Q: The target is a DUF6455 family protein from Paracoccaceae, possibly just one domain of it: MTHPLGDIRHHFMLSQSMAKVIGADLAHAVHEGRLSQQDWSDAVTRCRGCDWAQACEDWLVAQGEADAAAPATCANAALFRRLAS

The starting design is a 94-residue minibinder: SKANEELLADNIETYEELKSMAKKAAKKVDPGDSRKMSLISSIFGYLSQIAKDFKEISSLMKKGVGEEEIERLLIIVMQLFEVIKALLEEIKNN

Folding the sequences together gives this model.
């Protein structure tokens, strides 16, 4: 790793918000066994390794509640798209 | 670290709030409503897992090792809070 991981609270919130924008219901995915605890911790850790957190937050605010395609820079986009389907 | 200790303290507070809400919800559910009873059972299962995770986090902090595992466990606990909140809302909105 070439730089320290980002703040847990911030990246937890960003990951939750990205999932919501994409349309993934994370709570039910966990409860139904479609998202393991390890997979979730890995997802947040991937987000913590991203250095565009501020730009990501600005992008999320601009999306409002519309169902939107995740930006190519989001390391968790494929995961959330899978969970949304 | 100091940030992780603060996050643990906040998570313990949230745990107590959710445990209280779960106990109140359990008293209101009709025992014959098998779906809601299943949700209640799952909620207390998650609460039990969170309590075990807090013990593991505290143990690692005492030893001064395993900061990466502490962070993983804190993230897992925070997601379980979101699951519990969602299940409680589902029970209330039936």
């Amino acid at each position: 790793m070439t730089h320290p991981l980002g703040d847990i609270r911030h990246h937890f919130m960003l990951s939750q918000s990205m999932a919501k924008v994409i349309g993934a219901d994370l709570a039910h995915a966990v409860h139904e066994g479609r998202l393991s605890q390890q997979d979730w911790s890995d997802a947040v850790t991937r987000c913590r390794g991203c250095d565009w957190a501020q730009a990501c937050e600005d992008w999320l605010v601009a999306q409002g509640e519309a169902d939107a395609a995740a930006p190519a820079t989001c390391a968790n986009a494929a995961l959330f798209r899978r969970l949304a389907s | 670290s100091k940030a992780n200790e603060e996050l643990l303290a906040d998570n313990i507070e949230t745990y107590e709030e959710l445990k209280s809400m779960a106990k109140k919800a359990a008293k209101k559910v009709d025992p014959g409503d098998s779906r809601k009873m299943s949700l209640i059972s799952s909620i207390f299962g998650y609460l039990s897992q969170i309590a075990k995770d807090f013990k593991e986090i505290s143990s690692l902090m005492k030893k001064g090792v395993g900061e990466e595992e502490i962070e993983r466990l804190l993230i897992i606990v925070m997601q379980l809070f979101e699951v519990i909140k969602a299940l409680l809302e589902e029970i209330k909105n039936n």

Where do they meet?

A: The site is helical. The target offers hydrophobic I8, F12, A27, V30, W40 and V44, along with polar or charged R9, Q16, H28, H31, Q37, Q38, S41 and R48. The binder lays helix 3 across it, with further contacts from helices 1 and 2. Every structure and outcome here is a prediction, and none rests on a binding measurement.

Q: Each candidate is compared with the parent sequence, the best design so far. The first has M78I and E90L in helix 3. M78 rests against the target's I8 and F12, and E90 hydrogen-bonds to its H28. What happens?

A: There is a large predicted loss, and the binder has no reliable placement. Branched isoleucine may lack methionine's reach, and leucine cannot make the hydrogen bond, but either mutation could be responsible.

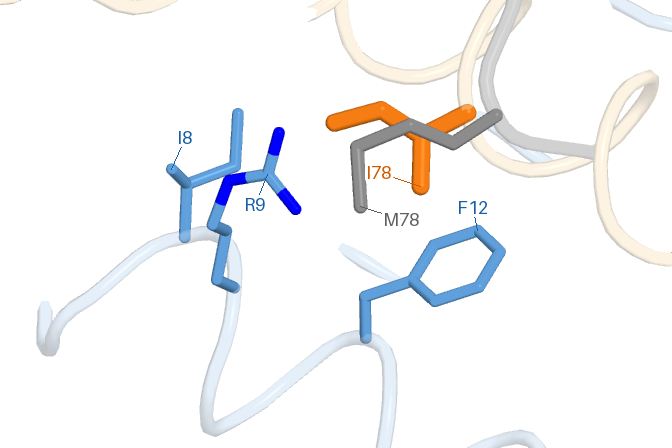
M78I beside the target's I8, R9 and F12, with the old side chain gray, the new one orange and target residues blue. The close-ups each come from a single predicted structure, whose polar contacts are dashed; the description keeps to bonds found in a majority of the models.

Q: What about E71D, I75M and E90M? In helix 3, E71 touches the target's I8 and forms a salt bridge with its R48, I75 sits against its S41 and V44, and E90 bonds to its H28.

A: Predicted affinity decreases sharply. With no trustworthy arrangement of the complex, the new contacts and the cause are unclear.

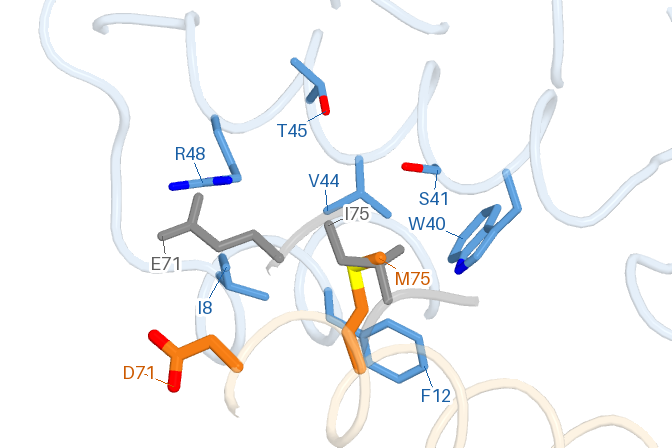
I75M and E71D near the target's I8, F12, V44 and R48.

Q: And L39F, R72E and I75L? L39, in helix 2, grazes the target's H31, while R72 hydrogen-bonds to its Q38 and I75 meets its S41 and V44.

A: The predicted effect is strongly negative, and the binding geometry is uncertain. Reversing the charge at 72 or reshaping 75 could each disturb how helix 3 sits.

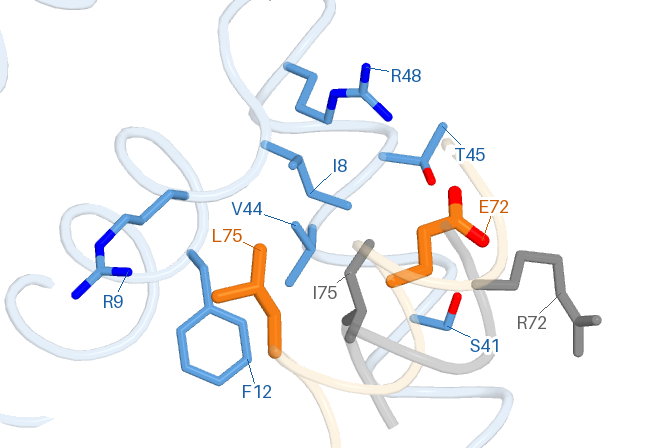
I75L and R72E near the target's F12, S41, V44 and R48.

Q: Y46A and E71L replace helix 2's hydrogen-bond partner for the target's H31 and helix 3's partner for its I8 and R48. How does that fare?

A: The pair is predicted to impair binding greatly. A46 makes no lasting contact, and L71 keeps I8 but loses the salt bridge. The binder's Q49 and L87 also let go of the target's Q37 and H31. New contacts elsewhere apparently cannot offset this.

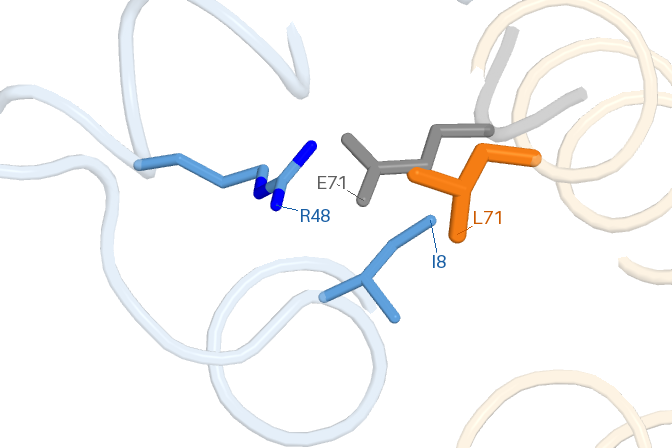
E71L with the target's I8 and R48.

Q: Suppose I75M comes with V83Q. I75 lies on the target's S41 and V44, and V83, further along helix 3, on its A27 and V30.

A: That brings a large predicted loss, with no dependable docking. Glutamine may suit the small nonpolar patch poorly, and methionine may not match isoleucine's compact fit.

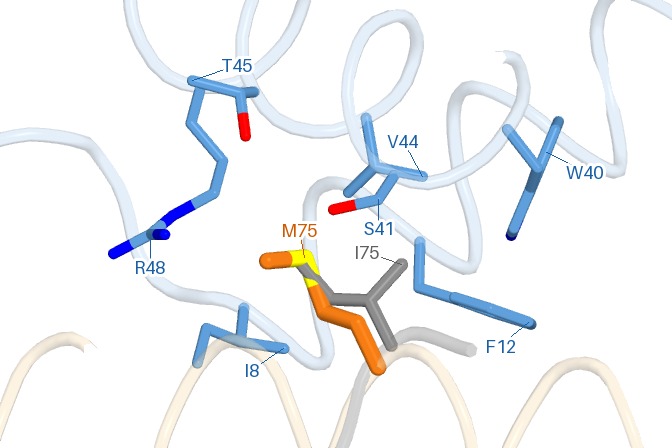
I75M among the target's I8, F12, W40, S41 and V44.

Q: What of Q49Y and I75S? Q49 hydrogen-bonds from helix 2 to the target's Q37, and I75 covers its S41 and V44.

A: Predicted affinity decreases steeply, and the binder's position is unresolved. Serine would give up most of the hydrophobic surface at 75, though the bulky tyrosine could also interfere.

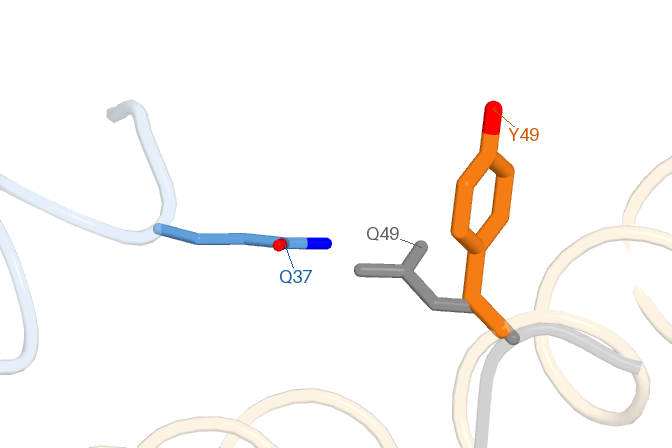
Q49Y by the target's Q37, with the candidate overlaid on the parent's pose.

Q: Next are L80V and L87Y in helix 3. L80 only brushes the target's Q37, and L87 leans on its H31.

A: The predicted effect is negative. V80 remains marginal, while Y87 both touches and hydrogen-bonds to H31. However, the binder's Y46 loses its own bond to H31, and its E90 the bond to the target's H28. The new ring may displace an existing partner.

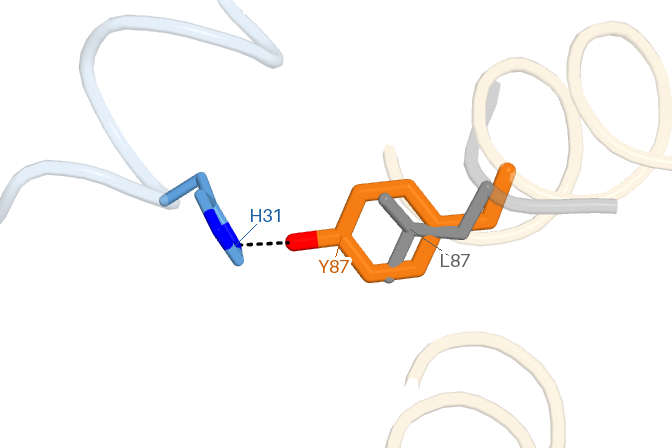
L87Y against the target's H31.

Q: How about L7Q and Y46Q? L7, in helix 1, nestles against the target's I8 and R9, and Y46 bonds to its H31.

A: They give a large predicted loss. Q7 hydrogen-bonds to R9 but leaves I8, Q46 only skims the target's V30, and the binder's L87 parts from H31. Trading hydrophobic cover for a polar contact may be part of the cost.

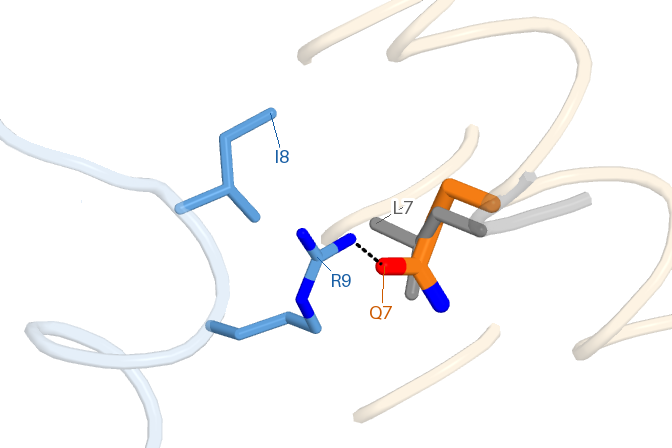
L7Q with the target's I8 and R9.

Q: Take I75L with A86N. I75 contacts the target's S41 and V44, while A86, in helix 3, hardly reaches its A27 and H28.

A: This candidate is predicted to impair binding. L75 meets the target's I8, F12 and V44 but not S41, and N86 touches A27. The binder's R72 gains a salt bridge to the target's D42, while its Q49 and E90 lose their hydrogen bonds. The helix may settle less favorably despite the new contacts.

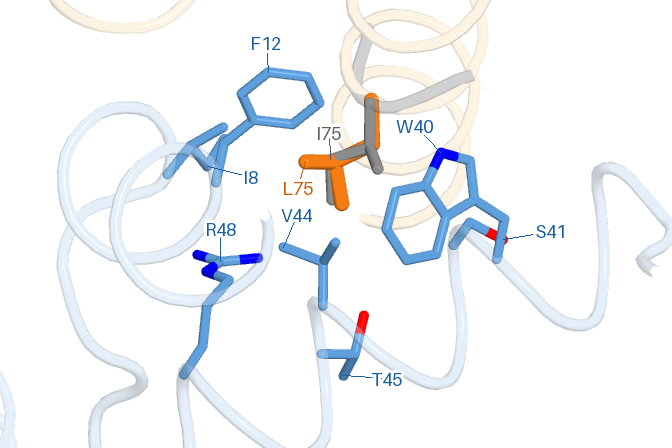
I75L among the target's I8, F12, S41 and V44.

Q: And L7I with Q79Y? L7 touches the target's I8 and R9. Q79, in helix 3, lies against its F12, V30 and W40 and hydrogen-bonds to its Q16.

A: The predicted effect is heavily negative. I7 keeps the same partners. Y79 touches the target's L26 and W40 but loses F12, V30 and Q16, so the ring may be too large here.

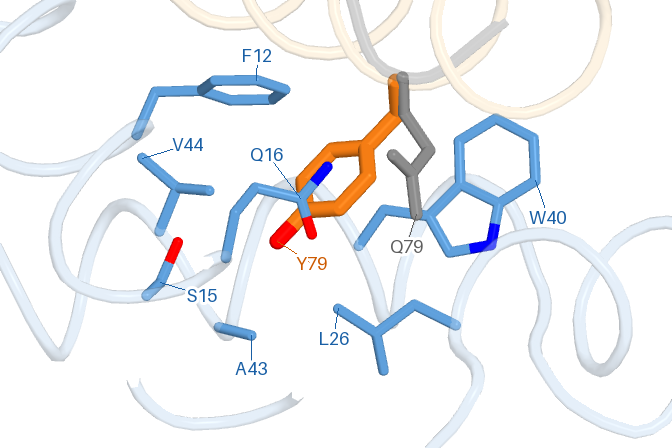
Q79Y near the target's F12, Q16, L26 and W40.

Q: What follows from D10E, L39K and M78T? D10, in helix 1, forms a salt bridge with the target's R9, L39 grazes its H31, and M78 covers its I8 and F12.

A: Predicted affinity decreases greatly, and no credible complex emerges. Threonine, like isoleucine earlier, is shorter than methionine and branches near the backbone, which may fit poorly. The other mutations could contribute.

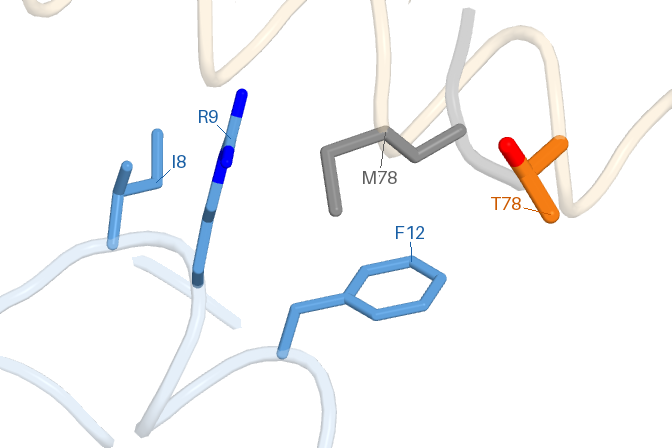
M78T beside the target's I8, R9 and F12.

Q: Consider E5R, E71D and Q79A. E5, in helix 1, has no regular partner. E71 engages the target's I8 and R48, and Q79 its F12, Q16, V30 and W40.

A: This is a predicted gain, and all three mutations enter the parent sequence. R5 stays off the interface, D71 keeps both partners, and A79 touches only W40. The binder's I75 adds the target's I8 and F12, and its R72 makes a backbone hydrogen bond with the target's S41. A small residue at 79 may let the helix sit closer, consistent with the tyrosine result, but the mutations act together here.

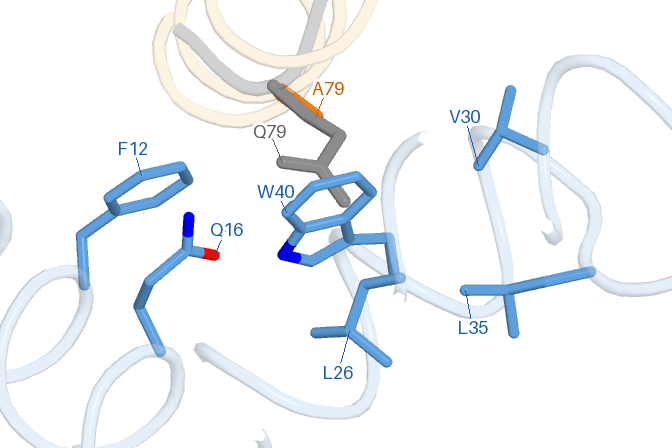
Q79A near the target's F12, Q16, V30 and W40.

Q: From that parent, what do Y46R, R72N and A86M do? Y46 bonds to the target's H31, R72 has the backbone bond with its S41, and A86 skims its A27 and H28.

A: Predicted affinity is about the same, so the parent stays. R46 makes only glancing contacts. N72 keeps the backbone bond and adds hydrogen bonds to the target's Q38 and S41, and M86 lies on its A27, H28 and H31. The binder's Q49 and E90 lose their bonds, so gains and losses may cancel.

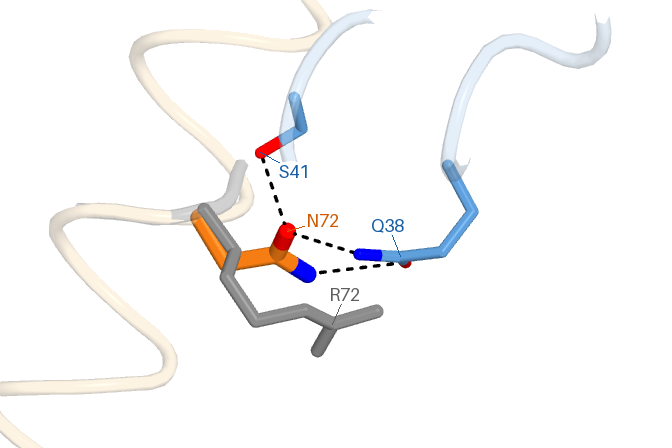
R72N with the target's Q38 and S41.

Q: What about A3P in helix 1 and K62E in helix 2? Neither original residue has a stable contact with the target.

A: They are predicted to improve binding, and both are carried forward. Neither new residue engages the target, so the contacts offer no explanation. Proline can suit the start of a helix, but any such benefit is conjecture.

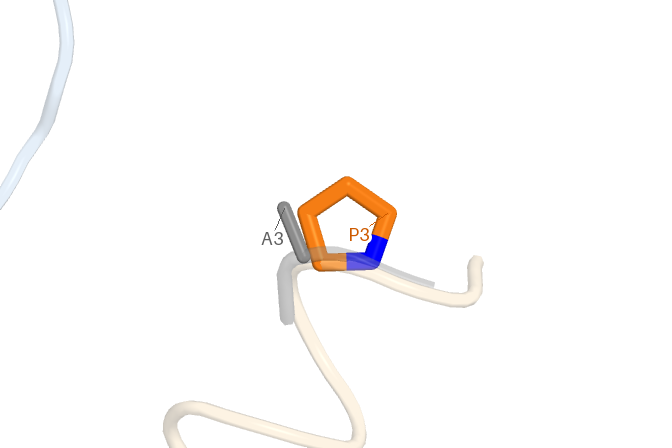
A3P, with no target residue near enough to show.

Q: And S42N with L87V? S42, in helix 2, just reaches the target's H31, and L87 rests on it.

A: The predicted effect is neutral, and neither is kept. Both N42 and V87 contact H31, while the binder's E90 loses its bond to the target's H28. A smaller aliphatic residue seems adequate at 87 in this combination.

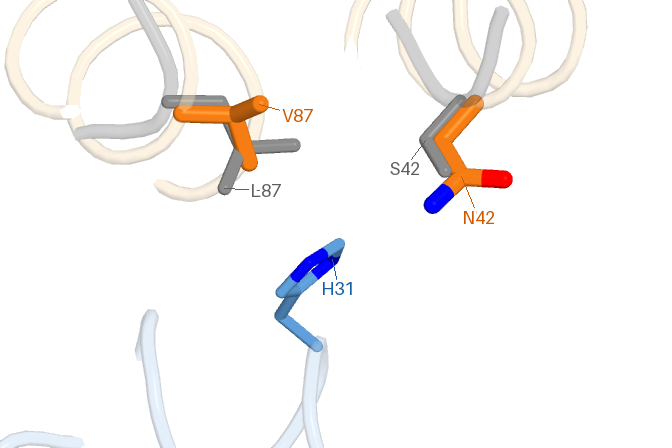
L87V and S42N around the target's H31.

Q: How do I76F and I76's helix 3 neighbor mutation L80F fare? In this parent, I76 lies on the target's Q37 and S41, and L80 on its Q37.

A: The result is a predicted loss. Both rings keep those partners and F76 adds the target's Q38, but the binder's R72 loses its contact with Q38 and its backbone bond with S41. The added bulk may hold that end of the helix away.

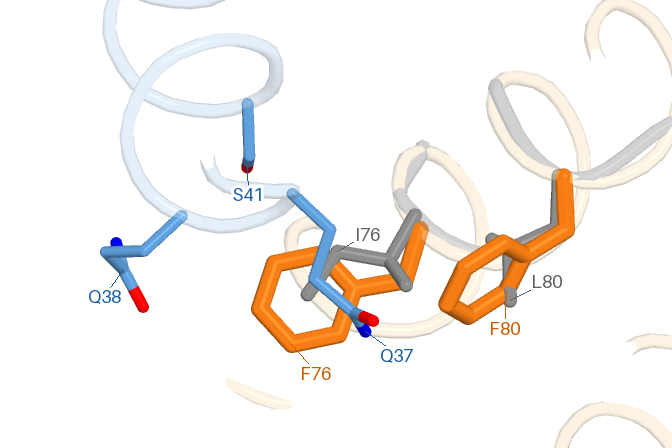
I76F and L80F beside the target's Q37, Q38 and S41.

Q: What about E56R with the reversions E62K and D71E? E56 and E62, in helix 2, are off the interface, and D71 engages the target's I8 and R48.

A: Predicted affinity barely moves, and the parent is retained. R56 and K62 remain uninvolved, and E71 keeps both contacts. Either acid seems to serve at 71, and glutamate at 62 looks dispensable.

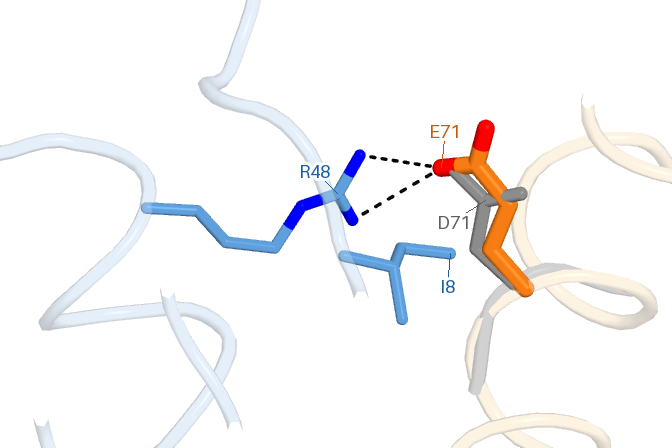
D71E with the target's I8 and R48.

Q: And L39M with L87I? L39 brushes the target's H31, and L87 sits against it.

A: There is no clear predicted change, so neither is adopted. M39 has no lasting contact, and I87 still meets H31. The bond from the binder's E90 to the target's H28 disappears again, suggesting that it contributes little.

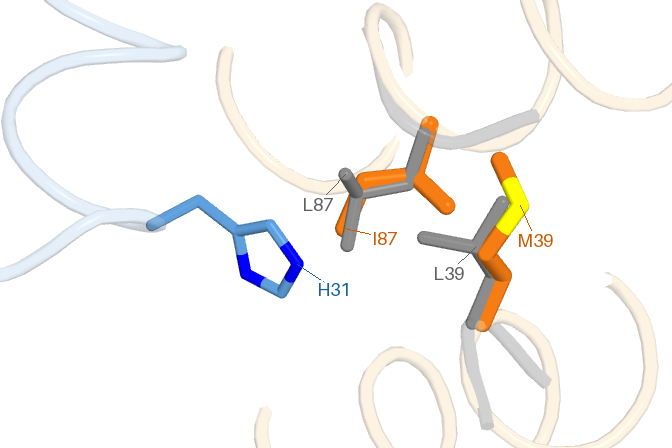
L87I and L39M near the target's H31.

Q: What do R5E and E17K do? Both original residues are in helix 1, without regular target contacts.

A: The predicted effect is negligible, and the parent stands. The new residues also stay off the interface. With the reversion at 71, this hints that Q79A mattered most in its trio, though no candidate has it alone.

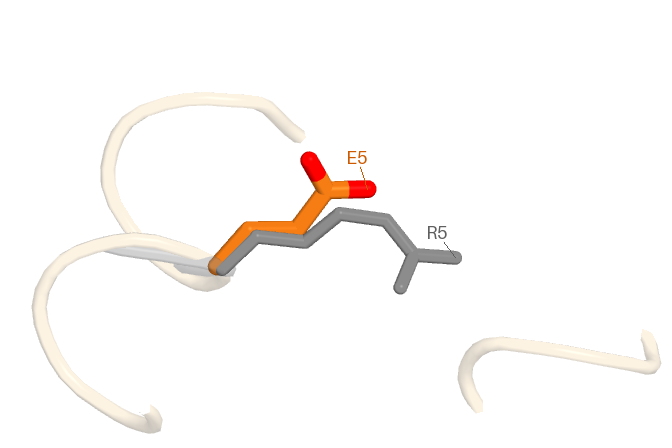
R5E, with no target residue close enough to draw.

Q: Which design is best overall?

A: The one carrying A3P, E5R, K62E, E71D and Q79A. It shows a large predicted gain over the start, and its interface is modelled with confidence. Its sequence is: SKPNRELLADNIETYEELKSMAKKAAKKVDPGDSRKMSLISSIFGYLSQIAKDFKEISSLMEKGVGEEEIDRLLIIVMALFEVIKALLEEIKNN

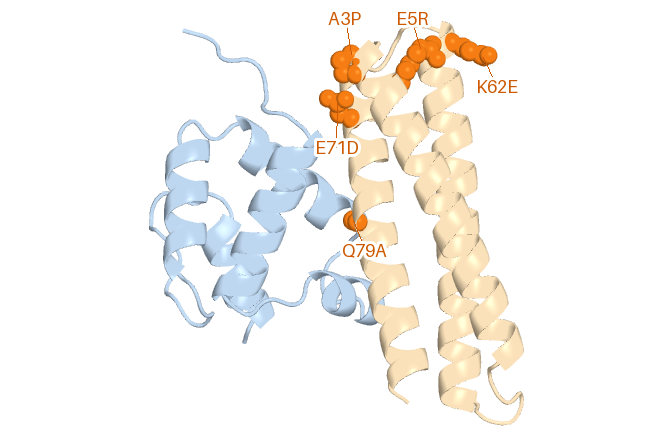
The final complex, with the target pale blue, the binder pale orange and side chains that differ from the start as orange spheres.

Q: What does this target want from a binder?

A: The predictions favor a close-fitting helix 3, with I75 and M78 over the target's I8 and F12, small A79 against its W40, and V83 on its A27 and V30. The binder's L7 adds hydrophobic cover on I8. Acidic residues at binder positions 10 and 71 pair with the target's R9 and R48, and either aspartate or glutamate serves at 71. The binder's E82 bonds to the target's Q16.

The edges appear more forgiving. Leucine, valine or isoleucine at binder position 87 can meet the target's H31, and the hydrogen bonds from the binder's Y46, Q49 and E90 can be lost without a net predicted cost when other contacts form.

The predictions argue against replacing the binder's I75 or M78, removing the acid at 71, putting glutamine at 7 or 83, or adding aromatic rings at 76, 79, 80 or 87. Each of these appears only alongside other mutations, so they are cautions drawn from combinations.